User: How does this nanobody sit on its target, the Rieske iron-sulfur subunit of the cytochrome bc1 complex from an unclassified Pseudonocardia?

Target: MPAGLTAVDDVPVGGGRVFAEQRVVVTRPDANTVLAFDATCPHQGCLVDQVSRAGISCPCHGSLFAVSDGAPLDGPARAPLTSRPVRVESGQVVLA

Starting design: EVQLVESGGGVVQPGRSLRLSCAASGFTISDGWMHWVRQAPGKGLEWIGNIDEDGEKLYNPSLKSLVTISRDDSTNTLYLQMNSLRAEDTAIYYCARFYGTPTGVAYWGKGTLVTVSS

Folding the sequences together gives this model.
Amino acid sequence: MPAGLTAVDDVPVGGGRVFAEQRVVVTRPDANTVLAFDATCPHQGCLVDQVSRAGISCPCHGSLFAVSDGAPLDGPARAPLTSRPVRVESGQVVLA
Amino acid sequence: EVQLVESGGGVVQPGRSLRLSCAASGFTISDGWMHWVRQAPGKGLEWIGNIDEDGEKLYNPSLKSLVTISRDDSTNTLYLQMNSLRAEDTAIYYCARFYGTPTGVAYWGKGTLVTVSS
Repeated sequence: MPAGLTAVDDVPVGGGRVFAEQRVVVTRPDANTVLAFDATCPHQGCLVDQVSRAGISCPCHGSLFAVSDGAPLDGPARAPLTSRPVRVESGQVVLA
Repeated sequence: EVQLVESGGGVVQPGRSLRLSCAASGFTISDGWMHWVRQAPGKGLEWIGNIDEDGEKLYNPSLKSLVTISRDDSTNTLYLQMNSLRAEDTAIYYCARFYGTPTGVAYWGKGTLVTVSS
């Protein structure tokens, strides 16, 4: 049975959280939107490790990605993070 | 001191075109990536696209046919060309520079308001 990854309310609006064991970053671009992306940086396969006001950060070479769609904001990665299907069930973020 | 100043906003009729400018100082825009982002009233930020240090462009797929990003390195100025404007394109438009490590840092302009009245 897939367990919920986190409560929606634990994900900051305008921000996100990284779940390293599941290799997923969950973002909330606004209060009504929950998205998820593969945390694997497309440059050389490092995991992103933080979400700040500036975006989703990869620690290895400084790639930065948008909370709203995973688009690359600062290189060296030039491809977006891969979207992961996600849904909200009873206030919990669930990977599909 | 890093400074980004957008200009060229205003009220335009639907179907018209508009070019926005972003004058940058305190850094060289061609040394990294420059971005356009917008925020419609009551909405979150929407990324429009970027241009990298080599002049290669990447666009939000939902806006790709409507916008063109360019820059003039001699004047350190970023441009956004918008065509066939619609009421839903009403927004504050920002240019931005991002640095990824060790914690992301973002520099934003004050924005320029575009109102598309129908």

Expert: With each chain numbered sequentially, not by an antibody scheme, binder Trp33 in CDR1 lies across a target loop, touching Pro72 through Gly75, Ala77 and Arg78. Binder His35 and Asn50 hydrogen-bond to that loop's backbone, Trp47 and Leu58 rest against it, and Asp52 and Glu53 form salt bridges with target Arg78. CDR3 reaches target Ala54, Gly62, Leu64, Leu73 and Asp74.

All structures and outcomes here are computed, not measured. Each trial is compared with the parent, the best design so far.

User: Should I worry about what p.Trp33Asn/p.Thr101Tyr does to predicted binding?

Expert: Yes, binding is predicted to worsen. In the parent, binder Trp33 covers the target loop and Thr101 touches target Gly62; the variant has no reliable placement. Losing the broad indole ring is a plausible cause, but this trial cannot separate the swaps.

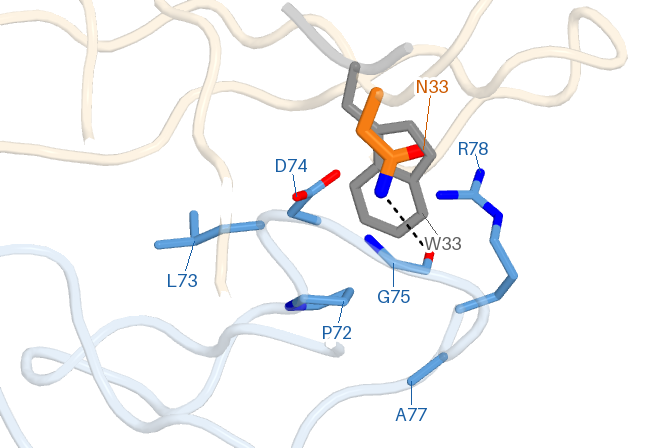
The p.Trp33Asn swap beside target Pro72, Leu73 and Arg78, with the old side chain gray, the new one orange and target residues blue. Throughout, dashed lines are the polar contacts of just the one model drawn; the text follows the consensus of the predictions, so the two can differ.

User: Does p.Gly100Lys help or hurt?

Expert: It hurts, in the prediction. Binder Gly100 hydrogen-bonds through its backbone to target Asp74, and with lysine the pose becomes uncertain. Although lysine could in principle pair with aspartate, this close approach may depend on glycine's small size or flexibility.

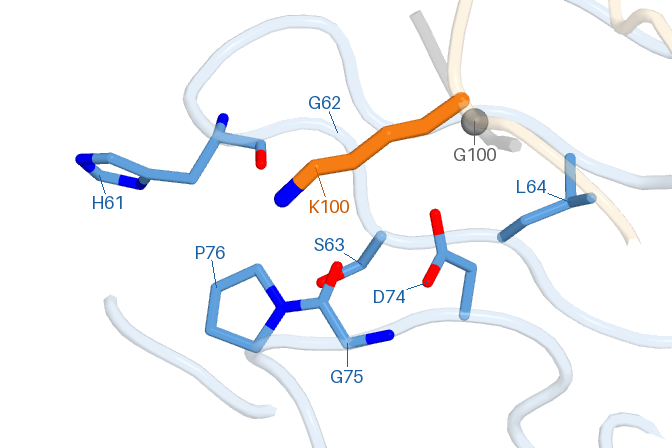
The p.Gly100Lys swap laid onto the parent's pose, near target Gly62, Leu64 and Asp74.

User: Tell me whether p.Thr101His gains or loses predicted affinity.

Expert: Neither; predicted affinity is about the same, and the parent stays. Histidine rests on target Gly62 just as threonine does, so the larger ring seems to add nothing useful.

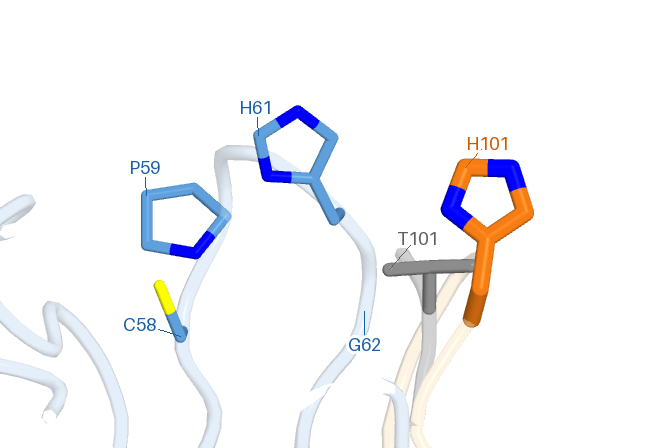
The p.Thr101His swap beside target Pro59, His61 and Gly62.

User: What is the expected outcome of p.Trp33Tyr relative to the parent?

Expert: Binding is likely impaired. Tryptophan spans the target loop from Pro72 to Arg78, whereas tyrosine yields no dependable pose. Being aromatic is apparently not enough; the size and shape of the fused rings may matter.

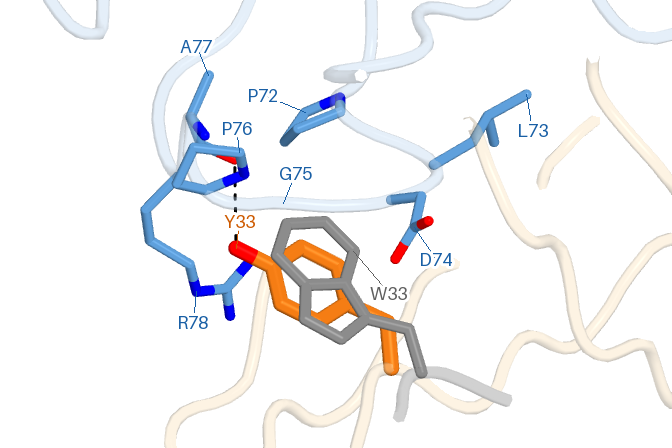
The p.Trp33Tyr swap against the target loop from Pro72 to Arg78.

User: Tighter or looser modelled binding after p.Thr103Tyr?

Expert: Neither, really, as modelled, so the swap is not kept. Binder Thr103 in CDR3 only grazes target Gln50, and tyrosine finds no lasting contact, which fits a position at the interface's edge.

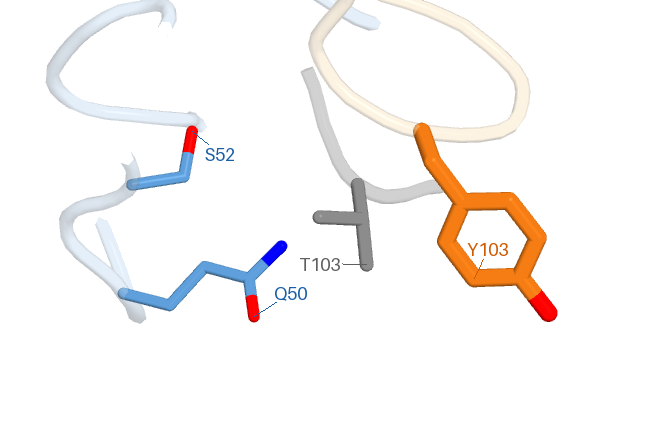
The p.Thr103Tyr swap with target Gln50 and Ser52.

User: Would p.His35Val strengthen the predicted grip?

Expert: Yes, it is predicted to strengthen binding, and this becomes the parent. Valine gives up histidine's hydrogen bond to the backbone of target Leu73 but still packs against that residue. Elsewhere, binder Trp47 gains a backbone hydrogen bond to target Asp69 and contact with Pro72, while binder Leu58 meets target Arg78. A compact nonpolar side chain may suit the leucine and let its neighbours settle closer, outweighing the lost bond.

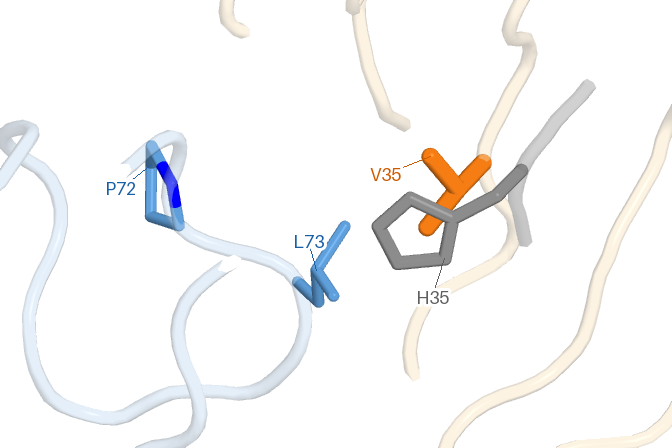
The p.His35Val swap beside target Pro72 and Leu73.

User: Is p.Tyr99Arg any cause for concern?

Expert: Yes, binding is predicted to worsen sharply. Binder Tyr99 only brushes target Leu64 and Asp74, yet arginine leaves the complex without a trustworthy pose. Such light contacts don't explain the loss; perhaps tyrosine supports the shape of CDR3.

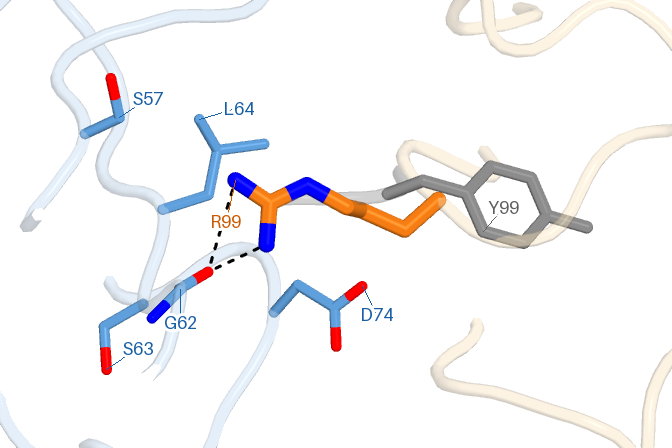
The p.Tyr99Arg swap near target Ser57, Leu64 and Asp74.

User: Does p.Phe98Tyr/p.Gly100Leu help or hurt?

Expert: It is predicted to hurt badly. Binder Phe98 lies against target Leu64 and Leu73, and binder Gly100 bonds to target Asp74; the variant cannot be placed with confidence. A hydroxyl among leucines, added bulk at the glycine, or both could be responsible.

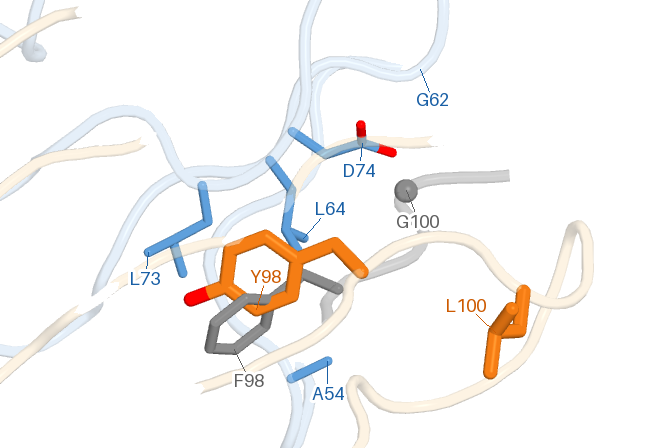
The p.Phe98Tyr/p.Gly100Leu swaps on the parent's pose, with target Leu64, Leu73 and Asp74.

User: Tell me whether p.Val35Lys/p.Ala106Phe gains or loses computed affinity.

Expert: It loses a great deal of computed affinity. The binder's small Val35 and Ala106 sit against target Leu73 and Ala54 respectively, and no clear pose emerges after the swaps. Lysine may bury a charge and phenylalanine may crowd the surface, but neither is tested alone.

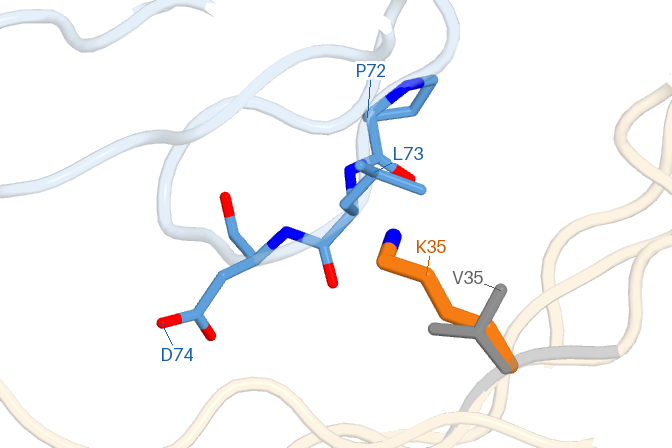
The p.Val35Lys swap on the parent's pose, with target Pro72, Leu73 and Asp74.

User: Report the expected outcome of p.Phe98Ser relative to the parent.

Expert: Binding is likely much impaired. Phenylalanine gives target Leu64 and Leu73 a broad nonpolar partner, while the serine variant has no convincing placement. A small polar side chain probably leaves that hydrophobic patch uncovered.

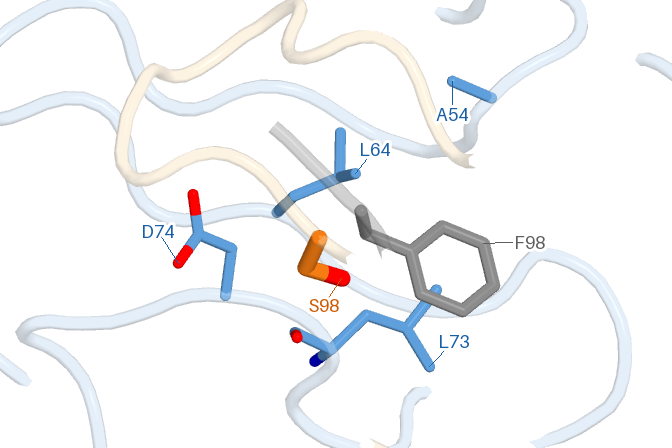
The p.Phe98Ser swap on the parent's pose, near target Leu64 and Leu73.

User: Tighter or looser in the prediction after p.Trp33Thr/p.Tyr99Met?

Expert: Far looser, as predicted. The binder loses both the tryptophan covering the target loop and the tyrosine skimming target Leu64 and Asp74, and its pose is unresolved. Each position has already been sensitive alone, so either swap could contribute.

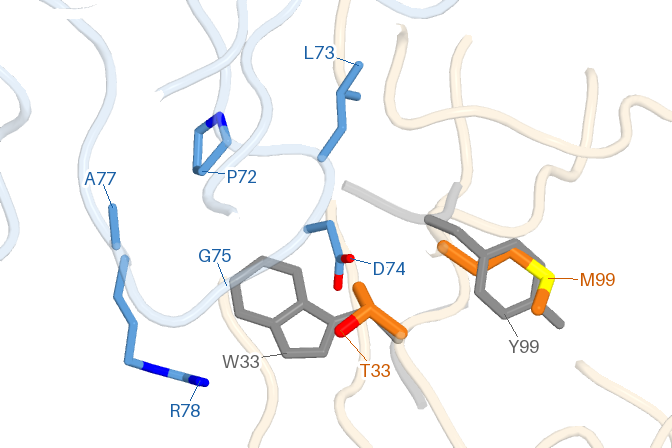
The p.Trp33Thr/p.Tyr99Met swaps on the parent's pose, with target Pro72, Asp74 and Arg78.

User: Would p.Trp33Arg strengthen the modelled grip?

Expert: No, it greatly weakens the modelled grip. Tryptophan's packing along target Pro72 to Gly75 and Arg78 gives way to an uncertain pose. Arginine is long but lacks the wide rigid face, and its charge may be unwelcome beside target Arg78.

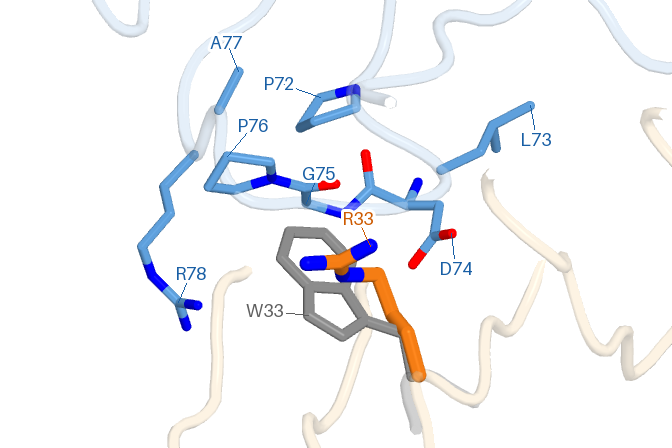
The p.Trp33Arg swap on the parent's pose, along target Pro72 to Arg78.

User: Should I worry about what p.Lys57Thr/p.Thr103Tyr does to predicted binding?

Expert: No, the pair is predicted to enhance it, and both swaps enter the parent. Binder Lys57 in CDR2 has no stable target contact, whereas threonine just reaches target Arg78. Binder position 103 makes no consistent contact before or after. Removing a positive charge near that arginine may help, and p.Thr103Tyr alone changes little in the starting design, but neither swap is isolated in this parent.

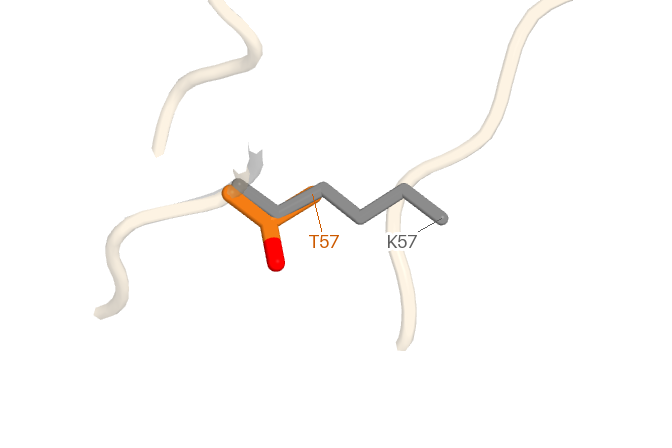
The p.Lys57Thr swap, with no target residue close enough to draw.

User: Does p.Gly100Ala/p.Gly104Ser help or hurt?

Expert: It hurts considerably in the prediction. Binder Gly100 bonds to target Asp74, binder Gly104 lightly touches target Ser52 and Ala54, and replacing both leaves no credible pose. That fits a need for glycine at position 100, though the serine may share the blame.

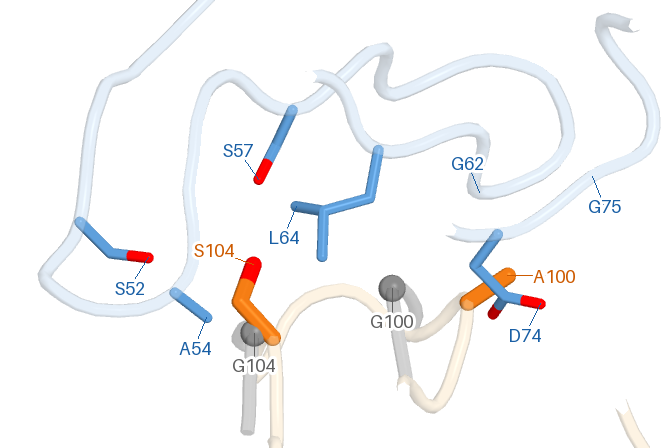
The p.Gly100Ala/p.Gly104Ser swaps on the parent's pose, with target Ser52, Ala54 and Asp74.

User: Tell me whether p.Val35His/p.Thr101Gly gains or loses expected affinity.

Expert: Expected affinity falls steeply. Binder His35 regains its hydrogen bond to the backbone of target Leu73, and binder Gly101 trades threonine's packing on target Gly62 for backbone hydrogen bonds to Ser57 and Gly62. However, binder Trp47 loses its hold on target Asp69 and Pro72. Binder Leu58 shifts from target Arg78 to Pro72, and binder Asp52 packs against that arginine.

This undoes the contacts that come with valine, which may explain the loss, although a more flexible CDR3 could contribute. Extra hydrogen bonds do not guarantee a better design.

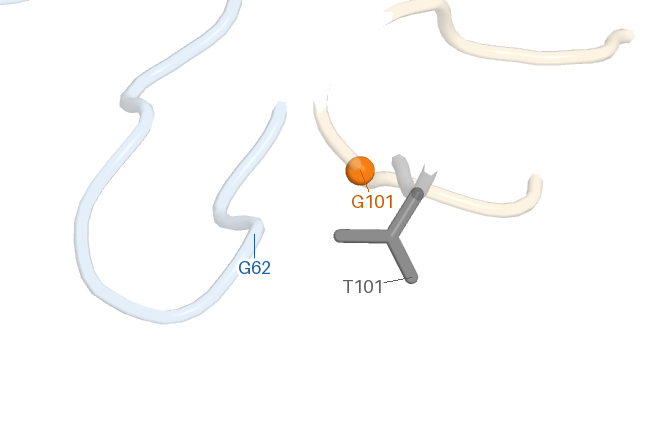
The p.Thr101Gly swap beside target Gly62.

User: What outcome is expected for p.Trp33Ile/p.Asp52Gln against the parent?

Expert: Binding is likely severely impaired. Binder Trp33 and Asp52 both engage target Arg78, by packing and a salt bridge respectively, and the variant has no reliable pose. Isoleucine offers less surface and glutamine has no charge, but their shares of the loss are unknown.

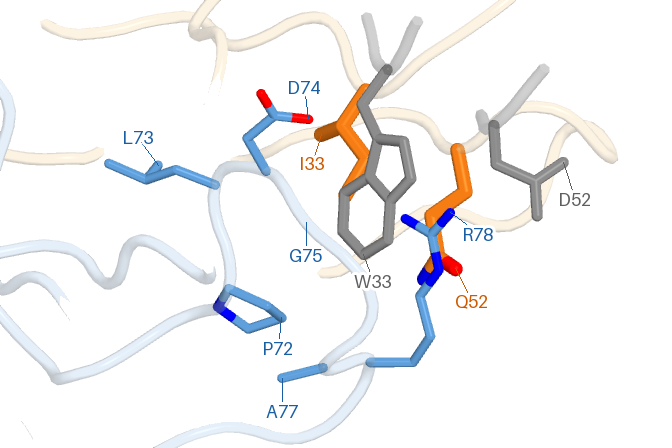
The p.Trp33Ile/p.Asp52Gln swaps near target Pro72, Leu73 and Arg78.

User: Tighter or looser computed binding after p.Trp33Leu?

Expert: Much looser, as computed. With leucine replacing the ring that covers target Pro72 to Gly75 and Arg78, the binder's placement is doubtful. Hydrophobicity alone seems insufficient to span this loop.

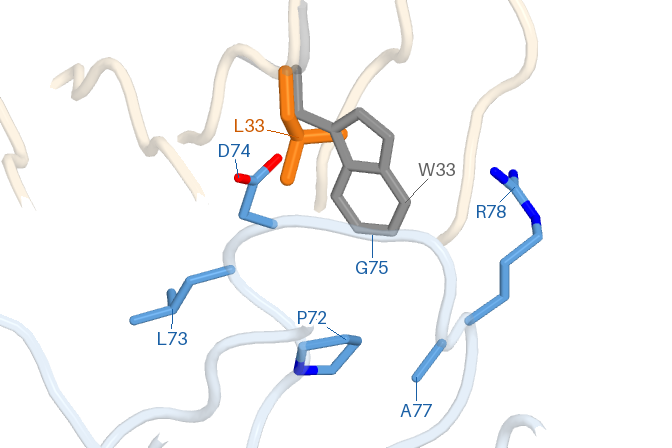
The p.Trp33Leu swap on the parent's pose, with target Pro72, Gly75 and Arg78.

User: Would p.Gly104Ala strengthen the predicted grip?

Expert: Yes, predicted binding strengthens, and the swap joins the parent. Alanine keeps glycine's glancing contacts with target Ser52 and Ala54 and also brushes Ser57 and Leu64. Its methyl group may fill a small gap over the target's strands or steady CDR3.

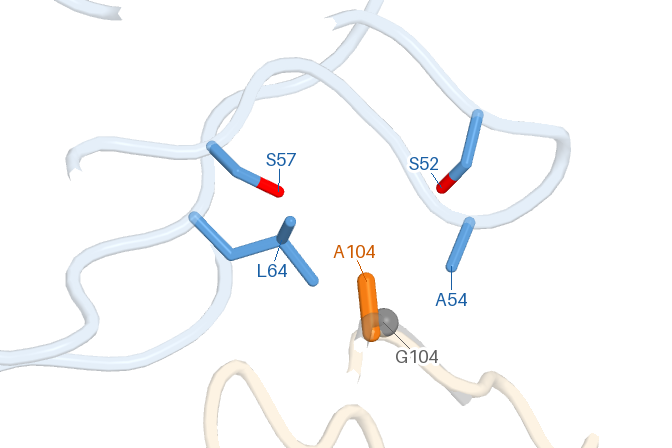
The p.Gly104Ala swap among target Ser52, Ala54, Ser57 and Leu64.

User: Is p.Val35Met/p.Ala104Ile any cause for concern?

Expert: Yes, binding is predicted to worsen greatly. In the parent, Val35 meets target Leu73 and binder Ala104 lies lightly against the target's strands; the variant finds no secure pose. Both replacements are nonpolar but larger, suggesting crowding at one or both sites.

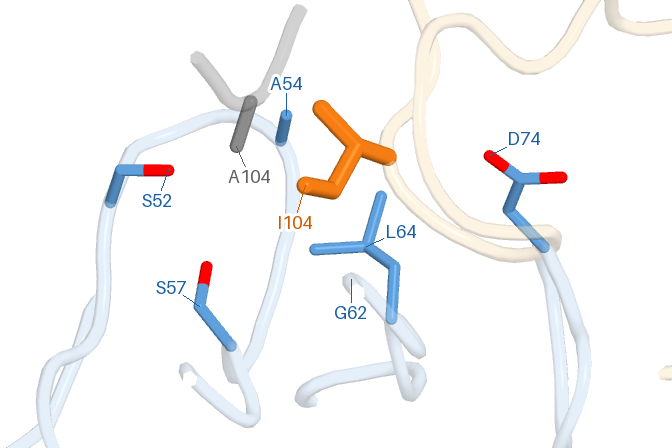
The p.Ala104Ile swap on the parent's pose, with target Ser52, Ala54, Ser57 and Leu64.

User: Which design ranks best overall?

Expert: The one carrying p.His35Val/p.Lys57Thr/p.Thr103Tyr/p.Gly104Ala, which is predicted to bind far better than the start, with a confidently modelled interface.

Its sequence: EVQLVESGGGVVQPGRSLRLSCAASGFTISDGWMVWVRQAPGKGLEWIGNIDEDGETLYNPSLKSLVTISRDDSTNTLYLQMNSLRAEDTAIYYCARFYGTPYAVAYWGKGTLVTVSS

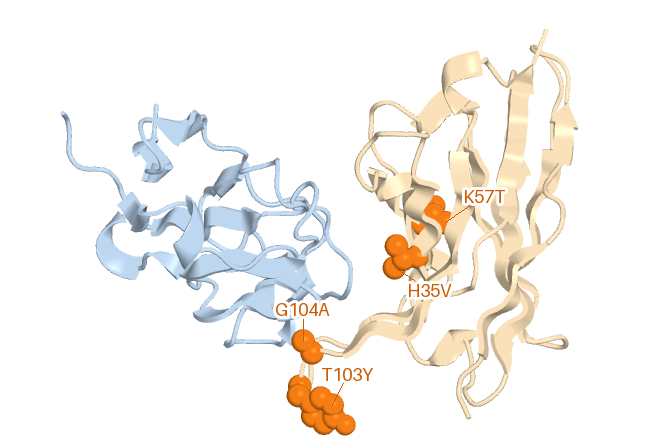
The whole final complex, target pale blue and binder pale orange, with side chains that differ from the start as orange spheres.

User: What does this target want from a binder?

Expert: The predictions favor close nonpolar packing around the target's Pro72 to Arg78 loop and nearby Leu64. On the binder, that means tryptophan at 33 to cover the loop, compact valine at 35 and phenylalanine at 98 against the leucines. Glycine is favored at 100, where the backbone bonds to target Asp74, and alanine at 104. Binder Tyr99 is worth keeping despite its light contact, and Thr57 and Tyr103 are favored as a pair.

Around this core, binder Asp52 pairs with target Arg78, binder Asn50 bonds to the backbone of target Pro72, and framework Leu45 and Trp47 make backbone hydrogen bonds to target Ser68 and Asp69, though none of these is tested alone.

The predictions argue against replacing binder Trp33, even with tyrosine or leucine, and against serine at 98, arginine at 99 or lysine at 100. Less directly, the paired swaps warn against bulky side chains at binder positions 35, 104 and 106.